# Reading an antibody interface on a RelE/ParE family toxin

The antibody Fv covered a patch of helix, strand and loop on a type II toxin-antitoxin system RelE/ParE family toxin from an unclassified Butyrivibrio. At its center lay a loop rich in basic residues. All structures and binding outcomes here were computed, not measured.

Target sequence: MDNYQIVMTPRARFELEEAFVAILELSASLDIAENYIDSIKNAVDQLSAFPKRGRIRERGEFAGKGYREIYIKEYTVIYRINEQALQIQIVAIKPSSIK

Starting Fv: VH: DVKLQESGGGLVQPGGSLKLSCAASGFTFSKYAMSWVRQTPEKRLEWVAYIEDDGGRTYYPDTVKGRFTISRDNAKNTLYLQMNSLKEDTAMYYCARYNTQSPRGFDMDVWGAGTTVTVSS VL: DIQMTQSPSSLSASLGGKVTITCKASQDIVYYLAWYQHKPGKGPRLLIHYASILAPGIPSRFSGSGSGRDYSFSISNLEPEDIATYYCLQTFKGFTFGGGTKLEIK

Co-folded model of the target and the binder:
Amino acid sequence: MDNYQIVMTPRARFELEEAFVAILELSASLDIAENYIDSIKNAVDQLSAFPKRGRIRERGEFAGKGYREIYIKEYTVIYRINEQALQIQIVAIKPSSIK
Amino acid sequence: DVKLQESGGGLVQPGGSLKLSCAASGFTFSKYAMSWVRQTPEKRLEWVAYIEDDGGRTYYPDTVKGRFTISRDNAKNTLYLQMNSLKEDTAMYYCARYNTQSPRGFDMDVWGAGTTVTVSS
Amino acid sequence: DIQMTQSPSSLSASLGGKVTITCKASQDIVYYLAWYQHKPGKGPRLLIHYASILAPGIPSRFSGSGSGRDYSFSISNLEPEDIATYYCLQTFKGFTFGGGTKLEIK
């Protein structure tokens, strides 16, 4: 049974850092912000064993090209499965309110 | 109407084998991931196997790994569970369909009525 | 692995009343919690997914809430057909059912 490697693009890594800052500013708590980001990271990690967990993304940025999405808290993680490389490529982590 | 129907349950001796089937109708079977879930005599529900829509990946909990094999035949709209080396596996076995339109990925939205497996001397 | 603790294991309530069942996870499951109704002779029925979203066709007297590790499920205006066993299921990391709650209507 093959596990897929998680690979985050520079954009996705930056957007995760932006999410941390946003939650820190809203909560005024380092613990809340760290736990929030850990929740997103943990959900992303589950894709290595369950690559098809997310539904096909059909609207907004990345629509119509086989990208998948999962919702975690107030964020949407957008990814694709690279079957040849056995990789899950995380391409964006954006507020679910943004299409 | 969307329907799942399990079959193949029965009485089997410890160490024996049994193969369950689940017939699907009313939806495009090949587009859906599937699972087997069992209810023990103590009324606990336990997930026992998962298979992707195309059969590409399968997953099992440690309690059945190496003894149970989930498979599917998309041309026949049928899900299978091969159970070997049976021991404390007495339960009602259900097949279940995952909702492919959920961004959360694991909602089991349609279930069969189950088939009983009894492991007894 | 994630453990799920469901409480109570059984309860009894009057027609027209309200009951609440809880599930506690051993770690944050980020709303990835579903509630199922199970009656003898039938397969489980999905009532609620993603902690609070009603499944299609489920009446609004069923509700769910919670976050993090702590989740609740309620049935208001109890009816005779609500006699069943109820289970939570976490799907954040693998699949773990709660121990179940047998509901009786007196």

Binder residues are marked HC (heavy chain) or LC (light chain), and unmarked residues belong to the target. Numbering is sequential along each chain.

## Step 1: LC Tyr32→Leu and LC Lys93→Leu

These mutations, applied to the starting design, yielded a looser predicted binder. LC Tyr32 had hydrogen-bonded to the Tyr71 backbone and rested against Ile72, whereas leucine only grazed Arg53. LC Leu93 kept little of the lysine's contact with Gln46. The shorter side chains probably lacked reach, and the starting design was kept.

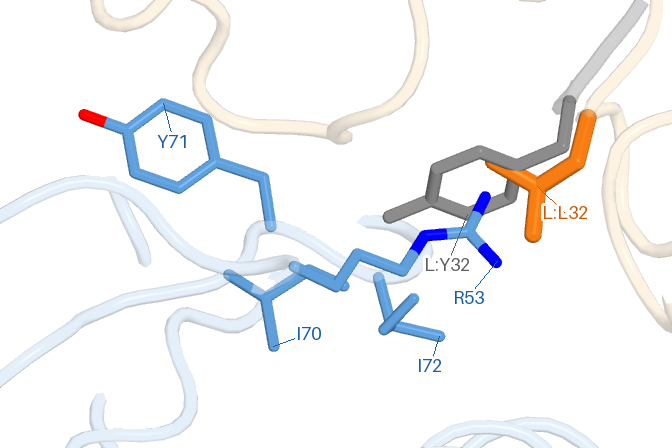
LC Tyr32→Leu near Arg53, Tyr71 and Ile72, with the old side chain gray, the new one orange and target residues blue. Here and below, any dashes link polar atoms that lie close in one sampled model; a bond that most other predictions lack is treated as absent in the text.

## Step 2: HC Pro103→Leu, HC Phe106→Met and LC Thr91→Glu

With these mutations, the modelled hold on the target loosened, and they were dropped. HC Leu103 kept proline's contact with Arg55 but lost Tyr71, a possible cause. HC Met106 still lay against Phe50 and Arg53, and LC Glu91 preserved a backbone hydrogen bond to Arg53.

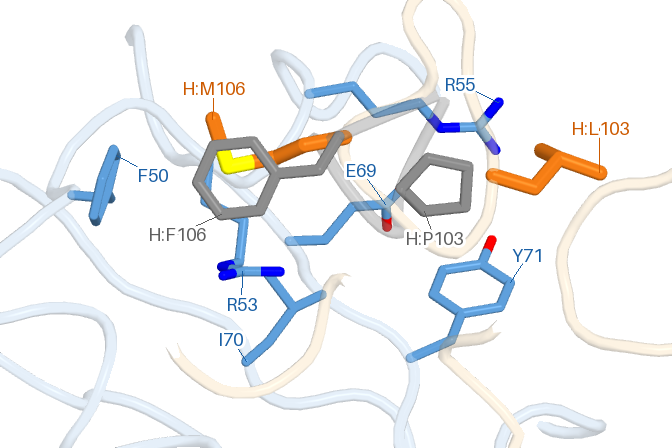
HC Pro103→Leu and HC Phe106→Met beside Phe50, Arg53, Arg55 and Tyr71.

## Step 3: HC Pro103→Ala, HC Arg104→Tyr and LC Thr91→Tyr

After these mutations, the binder was predicted to hold on more tightly than the starting design. In CDR-H3, HC Ala103 retained Arg55 and Tyr71, while HC Tyr104 packed against Tyr71, which arginine had only brushed. LC Tyr91 kept the backbone bond to Arg53, and HC Glu52 gained a salt bridge to Lys52. Aromatic packing plausibly helped, though no mutation was tested alone. All three were carried forward.

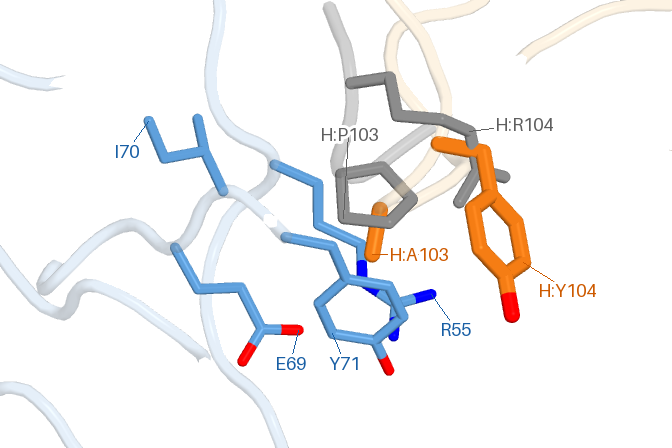
HC Pro103→Ala and HC Arg104→Tyr beside Arg55 and Tyr71.

## Step 4: HC Tyr50→Trp and LC Phe92→Leu

The model suggested that this pair left affinity about where it was, so neither was kept. HC Trp50 met Phe50 as tyrosine had. LC Leu92 gave up Asn42 but retained Ala43, Gln46 and the backbone bond to Arg53. HC Glu52 lost Lys52 while HC Arg57 found new backbone partners, so losses and gains may have balanced.

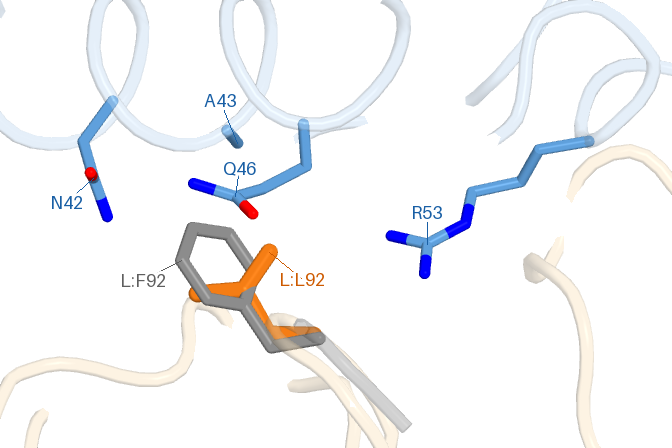
LC Phe92→Leu beside Asn42, Ala43, Gln46 and Arg53.

## Step 5: HC Phe106→Arg and LC Phe92→Tyr

On a quick pass, this pair seemed to hurt predicted binding badly. LC Tyr92 reproduced the phenylalanine's contacts. HC Arg106 kept Phe50 and Arg53 and bonded to the Lys52 backbone, but brought a positive charge close to Arg68. Repulsion on this basic surface was the likeliest explanation, and the pair was dropped.

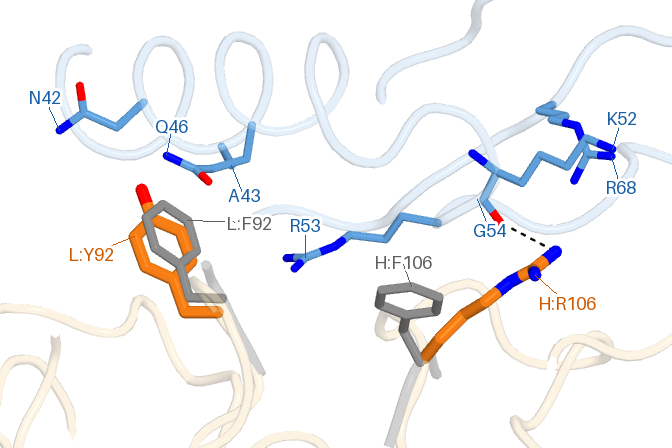
LC Phe92→Tyr and HC Phe106→Arg near Gln46, Lys52, Arg53 and Arg68.

## Step 6: HC Ala33→Leu and LC Tyr32→Phe

Applied to the best design so far, these mutations yielded a tighter predicted binder. In CDR-H1, HC Leu33 reached Lys52, where alanine had made no lasting contact. LC Phe32, lacking the hydroxyl, traded the bond to Tyr71 for packing against Ile70. The HC Gln101 backbone also bonded to Arg55, and the HC Ala103 backbone to that of Tyr71. Added nonpolar contact and a better-seated CDR-H3 may both have contributed. The pair was carried forward.

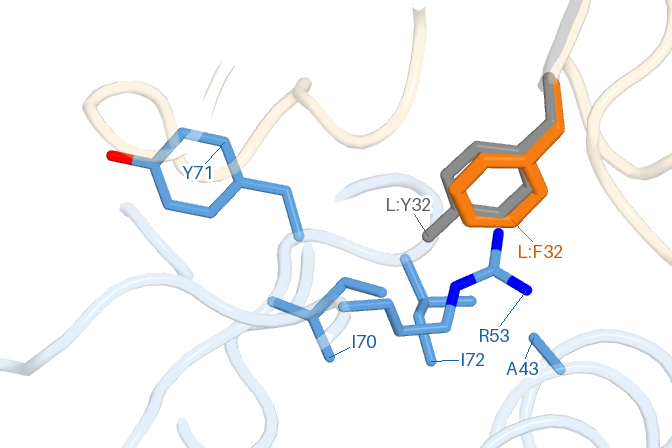
LC Tyr32→Phe beside Ile70, Tyr71 and Ile72.

## Step 7: HC Ala103→Asp, LC Lys93→Leu and LC Phe95→Glu

With these mutations, the computed hold loosened sharply, and they were discarded. HC Asp103 formed a salt bridge with Arg55, but sat near the like-charged Glu69 and lost the backbone bond to Tyr71. LC Glu95 abandoned Phe50, while LC Leu93 still met Gln46. The new ion pair apparently could not offset repulsion and lost aromatic packing.

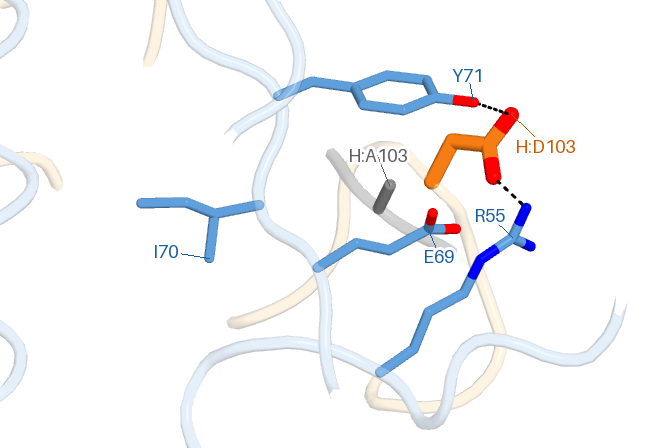
HC Ala103→Asp among Arg55, Glu69 and Tyr71.

## Step 8: HC Arg57→Trp and LC Tyr91→Glu

After this pair, the modelled binder held on more loosely than the best design so far, which stayed. In CDR-H2, HC Arg57 had hydrogen-bonded to Tyr4 and paired with Glu83. Tryptophan instead lay along Asp2, Asn3 and Tyr4 and bonded to the Ala49 backbone. LC Glu91 kept its backbone bond, but HC Asp54 lost its salt bridge to Lys52. The lost ion pairs may have outweighed the new packing.

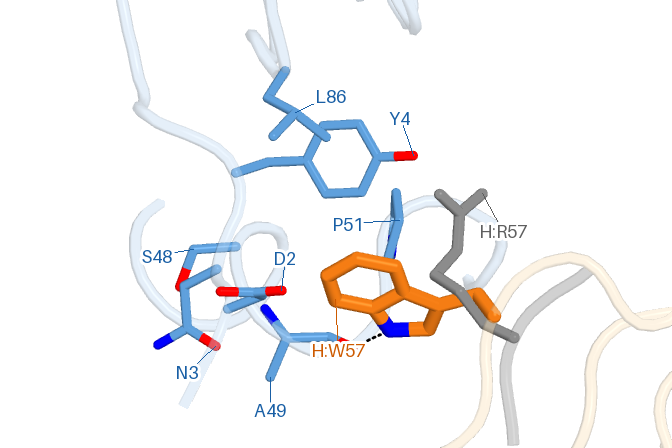
HC Arg57→Trp near Asp2, Asn3, Tyr4 and Ala49.

## Step 9: HC Phe106→Ile and LC Phe32→Lys

The model suggested that these mutations left affinity far lower than before. HC Ile106 kept Phe50 but lost Arg53. LC Lys32 left Ile70 for a salt bridge with Asp45, and LC Val30 slipped off Ser39. The charge pair was probably a poor substitute for the lost packing, and neither mutation was kept.

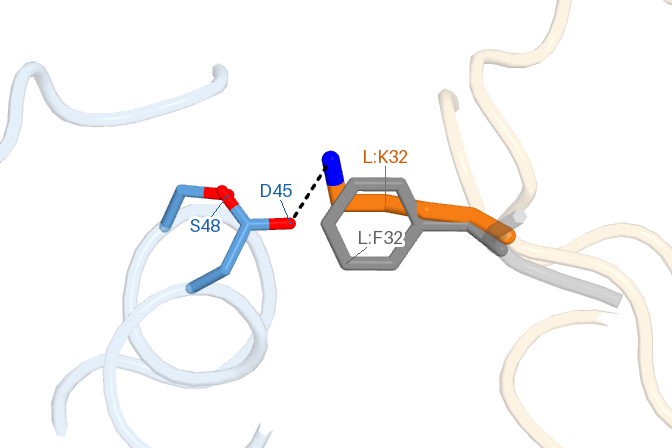
LC Phe32→Lys near Asp45 and Ser48, with the old binder laid onto the new pose.

## Step 10: HC Arg57→Phe and HC Ala103→Trp

At first look, this pair seemed to hurt predicted binding severely, and it was dropped. HC Phe57 touched only Tyr4, giving up the arginine's polar contacts. HC Trp103 extended to Thr76 and Ser96, but the backbone bonds of HC residues 101 and 103 disappeared, as did the contact of LC Phe32 with Ile70. The bulky indole may have unseated CDR-H3.

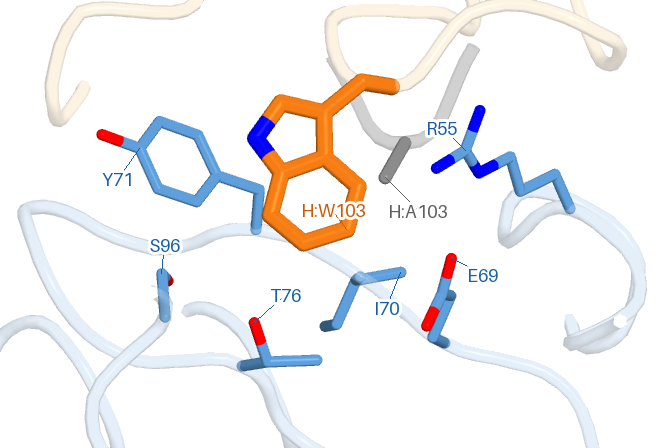
HC Ala103→Trp beside Arg55, Tyr71, Thr76 and Ser96.

## Step 11: HC Leu33→Lys, HC Arg57→Thr and LC Phe32→Leu

These mutations yielded a looser predicted binder with a shifted pose, and were discarded. HC Lys33 still met Lys52 but approached Arg68, HC Thr57 lost touch with the target, and LC Leu32 moved from Ile70 to Gln46. HC Asp53 and HC Asp54 lost their salt bridges to Lys52. Positive charge near Arg68 was again a suspect, though the shift blurred the cause.

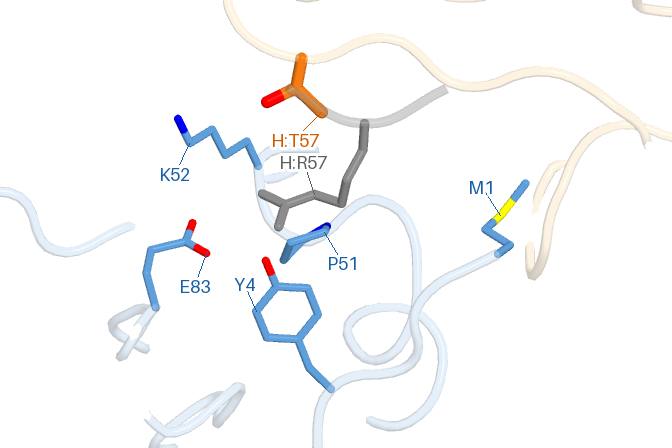
HC Arg57→Thr near Tyr4, Pro51, Lys52 and Glu83.

## Step 12: HC Glu52→Gly, HC Tyr59→Met and LC Phe32→Leu

With these mutations, the predicted hold loosened, so none was kept. HC Gly52 had no side chain to pair with Lys52, and HC Asp54 lost its bridge too. HC Met59 retained Met1 and Phe50 but could not replace tyrosine's bond to the Ala49 backbone. LC Leu32 left Ile70 and only skimmed Arg53. Any of these losses could have mattered.

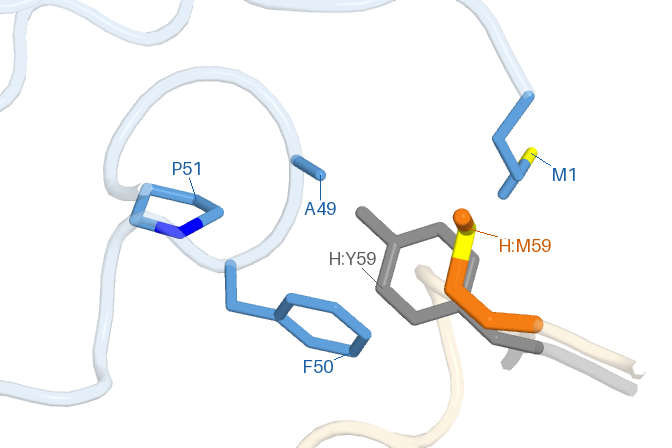
HC Tyr59→Met beside Met1, Ala49 and Phe50.

## Step 13: HC Gln101→Ser and HC Ser102→Thr

After this pair, the binder was expected to hold on about as tightly as the best design so far, which stayed. HC residue 101 bonded to Arg55 through its backbone, which serine could do equally well. HC Thr102, like the serine it replaced, only grazed Arg55.

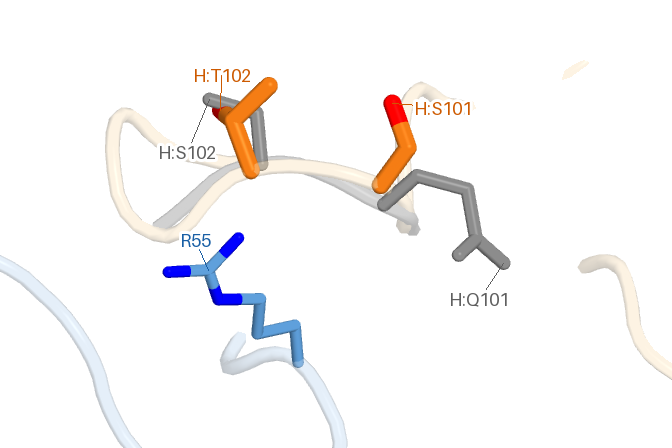
HC Gln101→Ser and HC Ser102→Thr beside Arg55.

## Step 14: HC Thr58→Tyr and HC Tyr104→Phe

The model suggested that these mutations left affinity essentially unchanged, and they were not adopted. HC Tyr58 just brushed Met1, where threonine had made no steady contact. HC Phe104 packed against Tyr71 as before, suggesting that the ring mattered more than the hydroxyl.

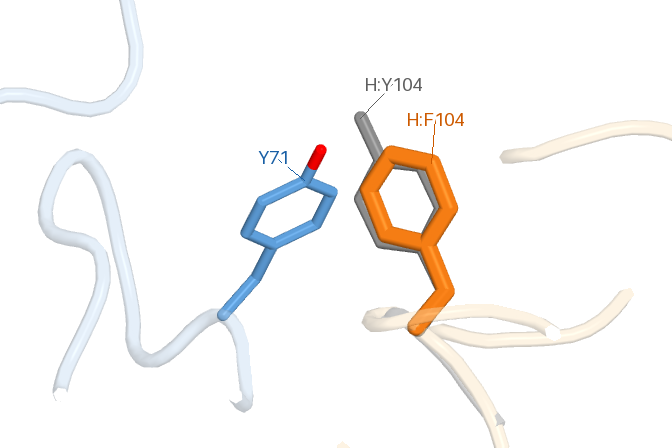
HC Tyr104→Phe beside Tyr71.

## Step 15: HC Arg57→Gly and HC Ala103→Tyr

On a quick pass, this pair seemed neutral for predicted binding, and it was not kept. HC Gly57 surrendered all the arginine's contacts. HC Tyr103 lost the backbone bond to Tyr71 but hydrogen-bonded to Thr76 and Ser96, which tryptophan had not done. These bonds may have compensated, or HC Arg57 may have mattered less than its contacts implied.

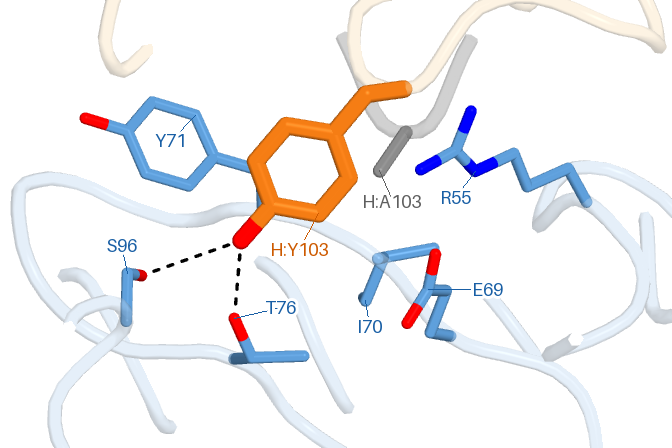
HC Ala103→Tyr beside Arg55, Tyr71, Thr76 and Ser96.

## Step 16: HC Leu33→Asn, HC Arg57→Thr and LC Tyr50→Arg

These mutations yielded a much looser predicted binder and were dropped. HC Asn33 scarcely reached Lys52, and HC Thr57 again made no lasting contact. LC Arg50 preserved tyrosine's bond to the Lys73 backbone. Lost packing probably contributed, but the contacts did not fully explain so large a drop.

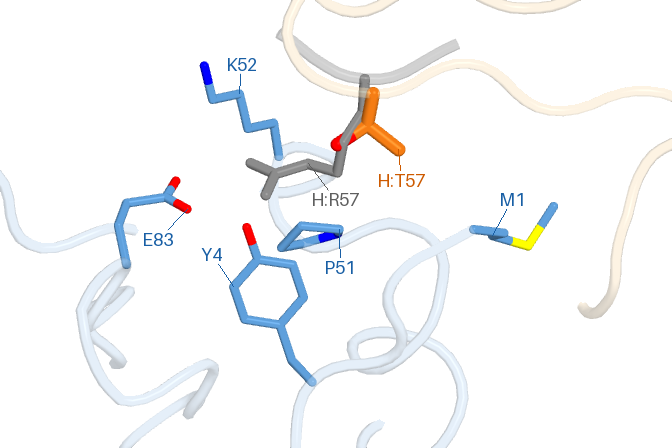
HC Arg57→Thr near Met1, Tyr4, Pro51 and Glu83.

## Step 17: HC Phe106→Gln and LC Phe92→Leu

With this pair, the modelled hold tightened, and both mutations were kept. HC Gln106 stayed against Arg53 and bonded to the Lys52 backbone, as arginine had, but without the charge. It left Phe50, which framework residue HC Trp47 now touched. LC Leu92 behaved as in step 4. HC Tyr59 moved its backbone partner from Ala49 to Phe50, LC Tyr50 gained a bond to the Tyr71 backbone, and LC Tyr91 lost its bond to Arg53. Glutamine was the likelier contributor, though it was never tested alone.

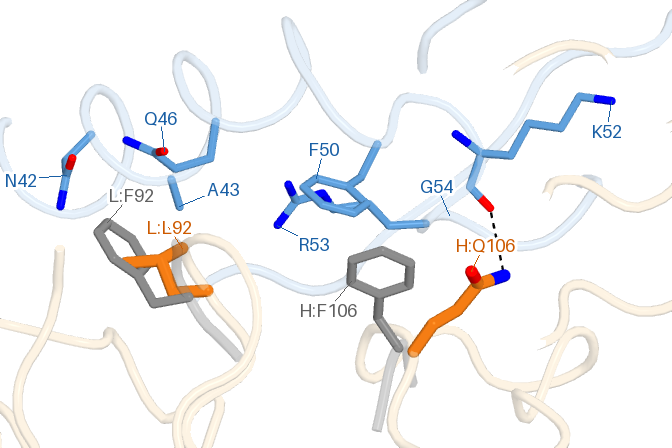
LC Phe92→Leu and HC Phe106→Gln near Ala43, Gln46, Lys52 and Arg53.

## What this target wants from a binder

The best design combined the mutations of steps 3, 6 and 17. It was predicted to bind far better than the start, with a confidently modelled interface.

Final Fv: VH: DVKLQESGGGLVQPGGSLKLSCAASGFTFSKYLMSWVRQTPEKRLEWVAYIEDDGGRTYYPDTVKGRFTISRDNAKNTLYLQMNSLKEDTAMYYCARYNTQSAYGQDMDVWGAGTTVTVSS VL: DIQMTQSPSSLSASLGGKVTITCKASQDIVYFLAWYQHKPGKGPRLLIHYASILAPGIPSRFSGSGSGRDYSFSISNLEPEDIATYYCLQYLKGFTFGGGTKLEIK

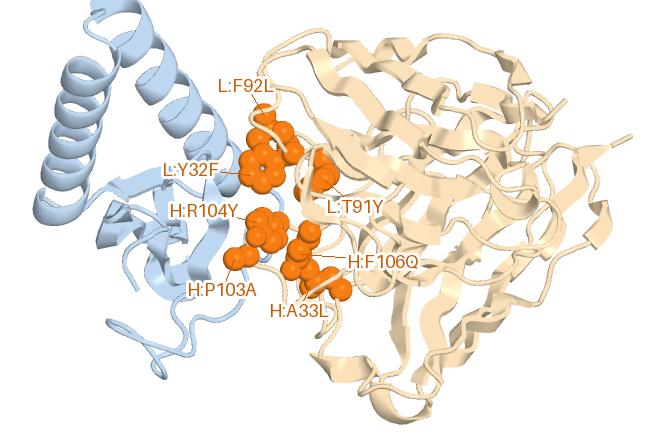
The final complex, with the target pale blue, the binder pale orange and side chains that differ from the start as orange spheres.

The predictions favored surrounding Lys52 with acidic side chains at HC 52 to 54, leucine at HC 33 and a neutral hydrogen-bonding residue at HC 106. They favored aromatic rings against Phe50 (HC 47, 50 and 59, and LC 95), Ile70 (LC 32) and Tyr71 (HC 104), with a nonpolar residue at LC 92 against the helix.

Alanine at HC 103 suited backbone pairing with Tyr71. Arginine at HC 57 reached Tyr4 and Glu83, although glycine there was tolerated alongside HC Tyr103. HC 58, 101 and 102 appeared permissive.

Since mutations always came in groups, the cautions are inferences. The predictions disfavored positive charge near Arg68, negative charge near Glu69, tryptophan at HC 103, and replacing the rings at LC 32 or LC 95 with charged side chains, or the former with leucine.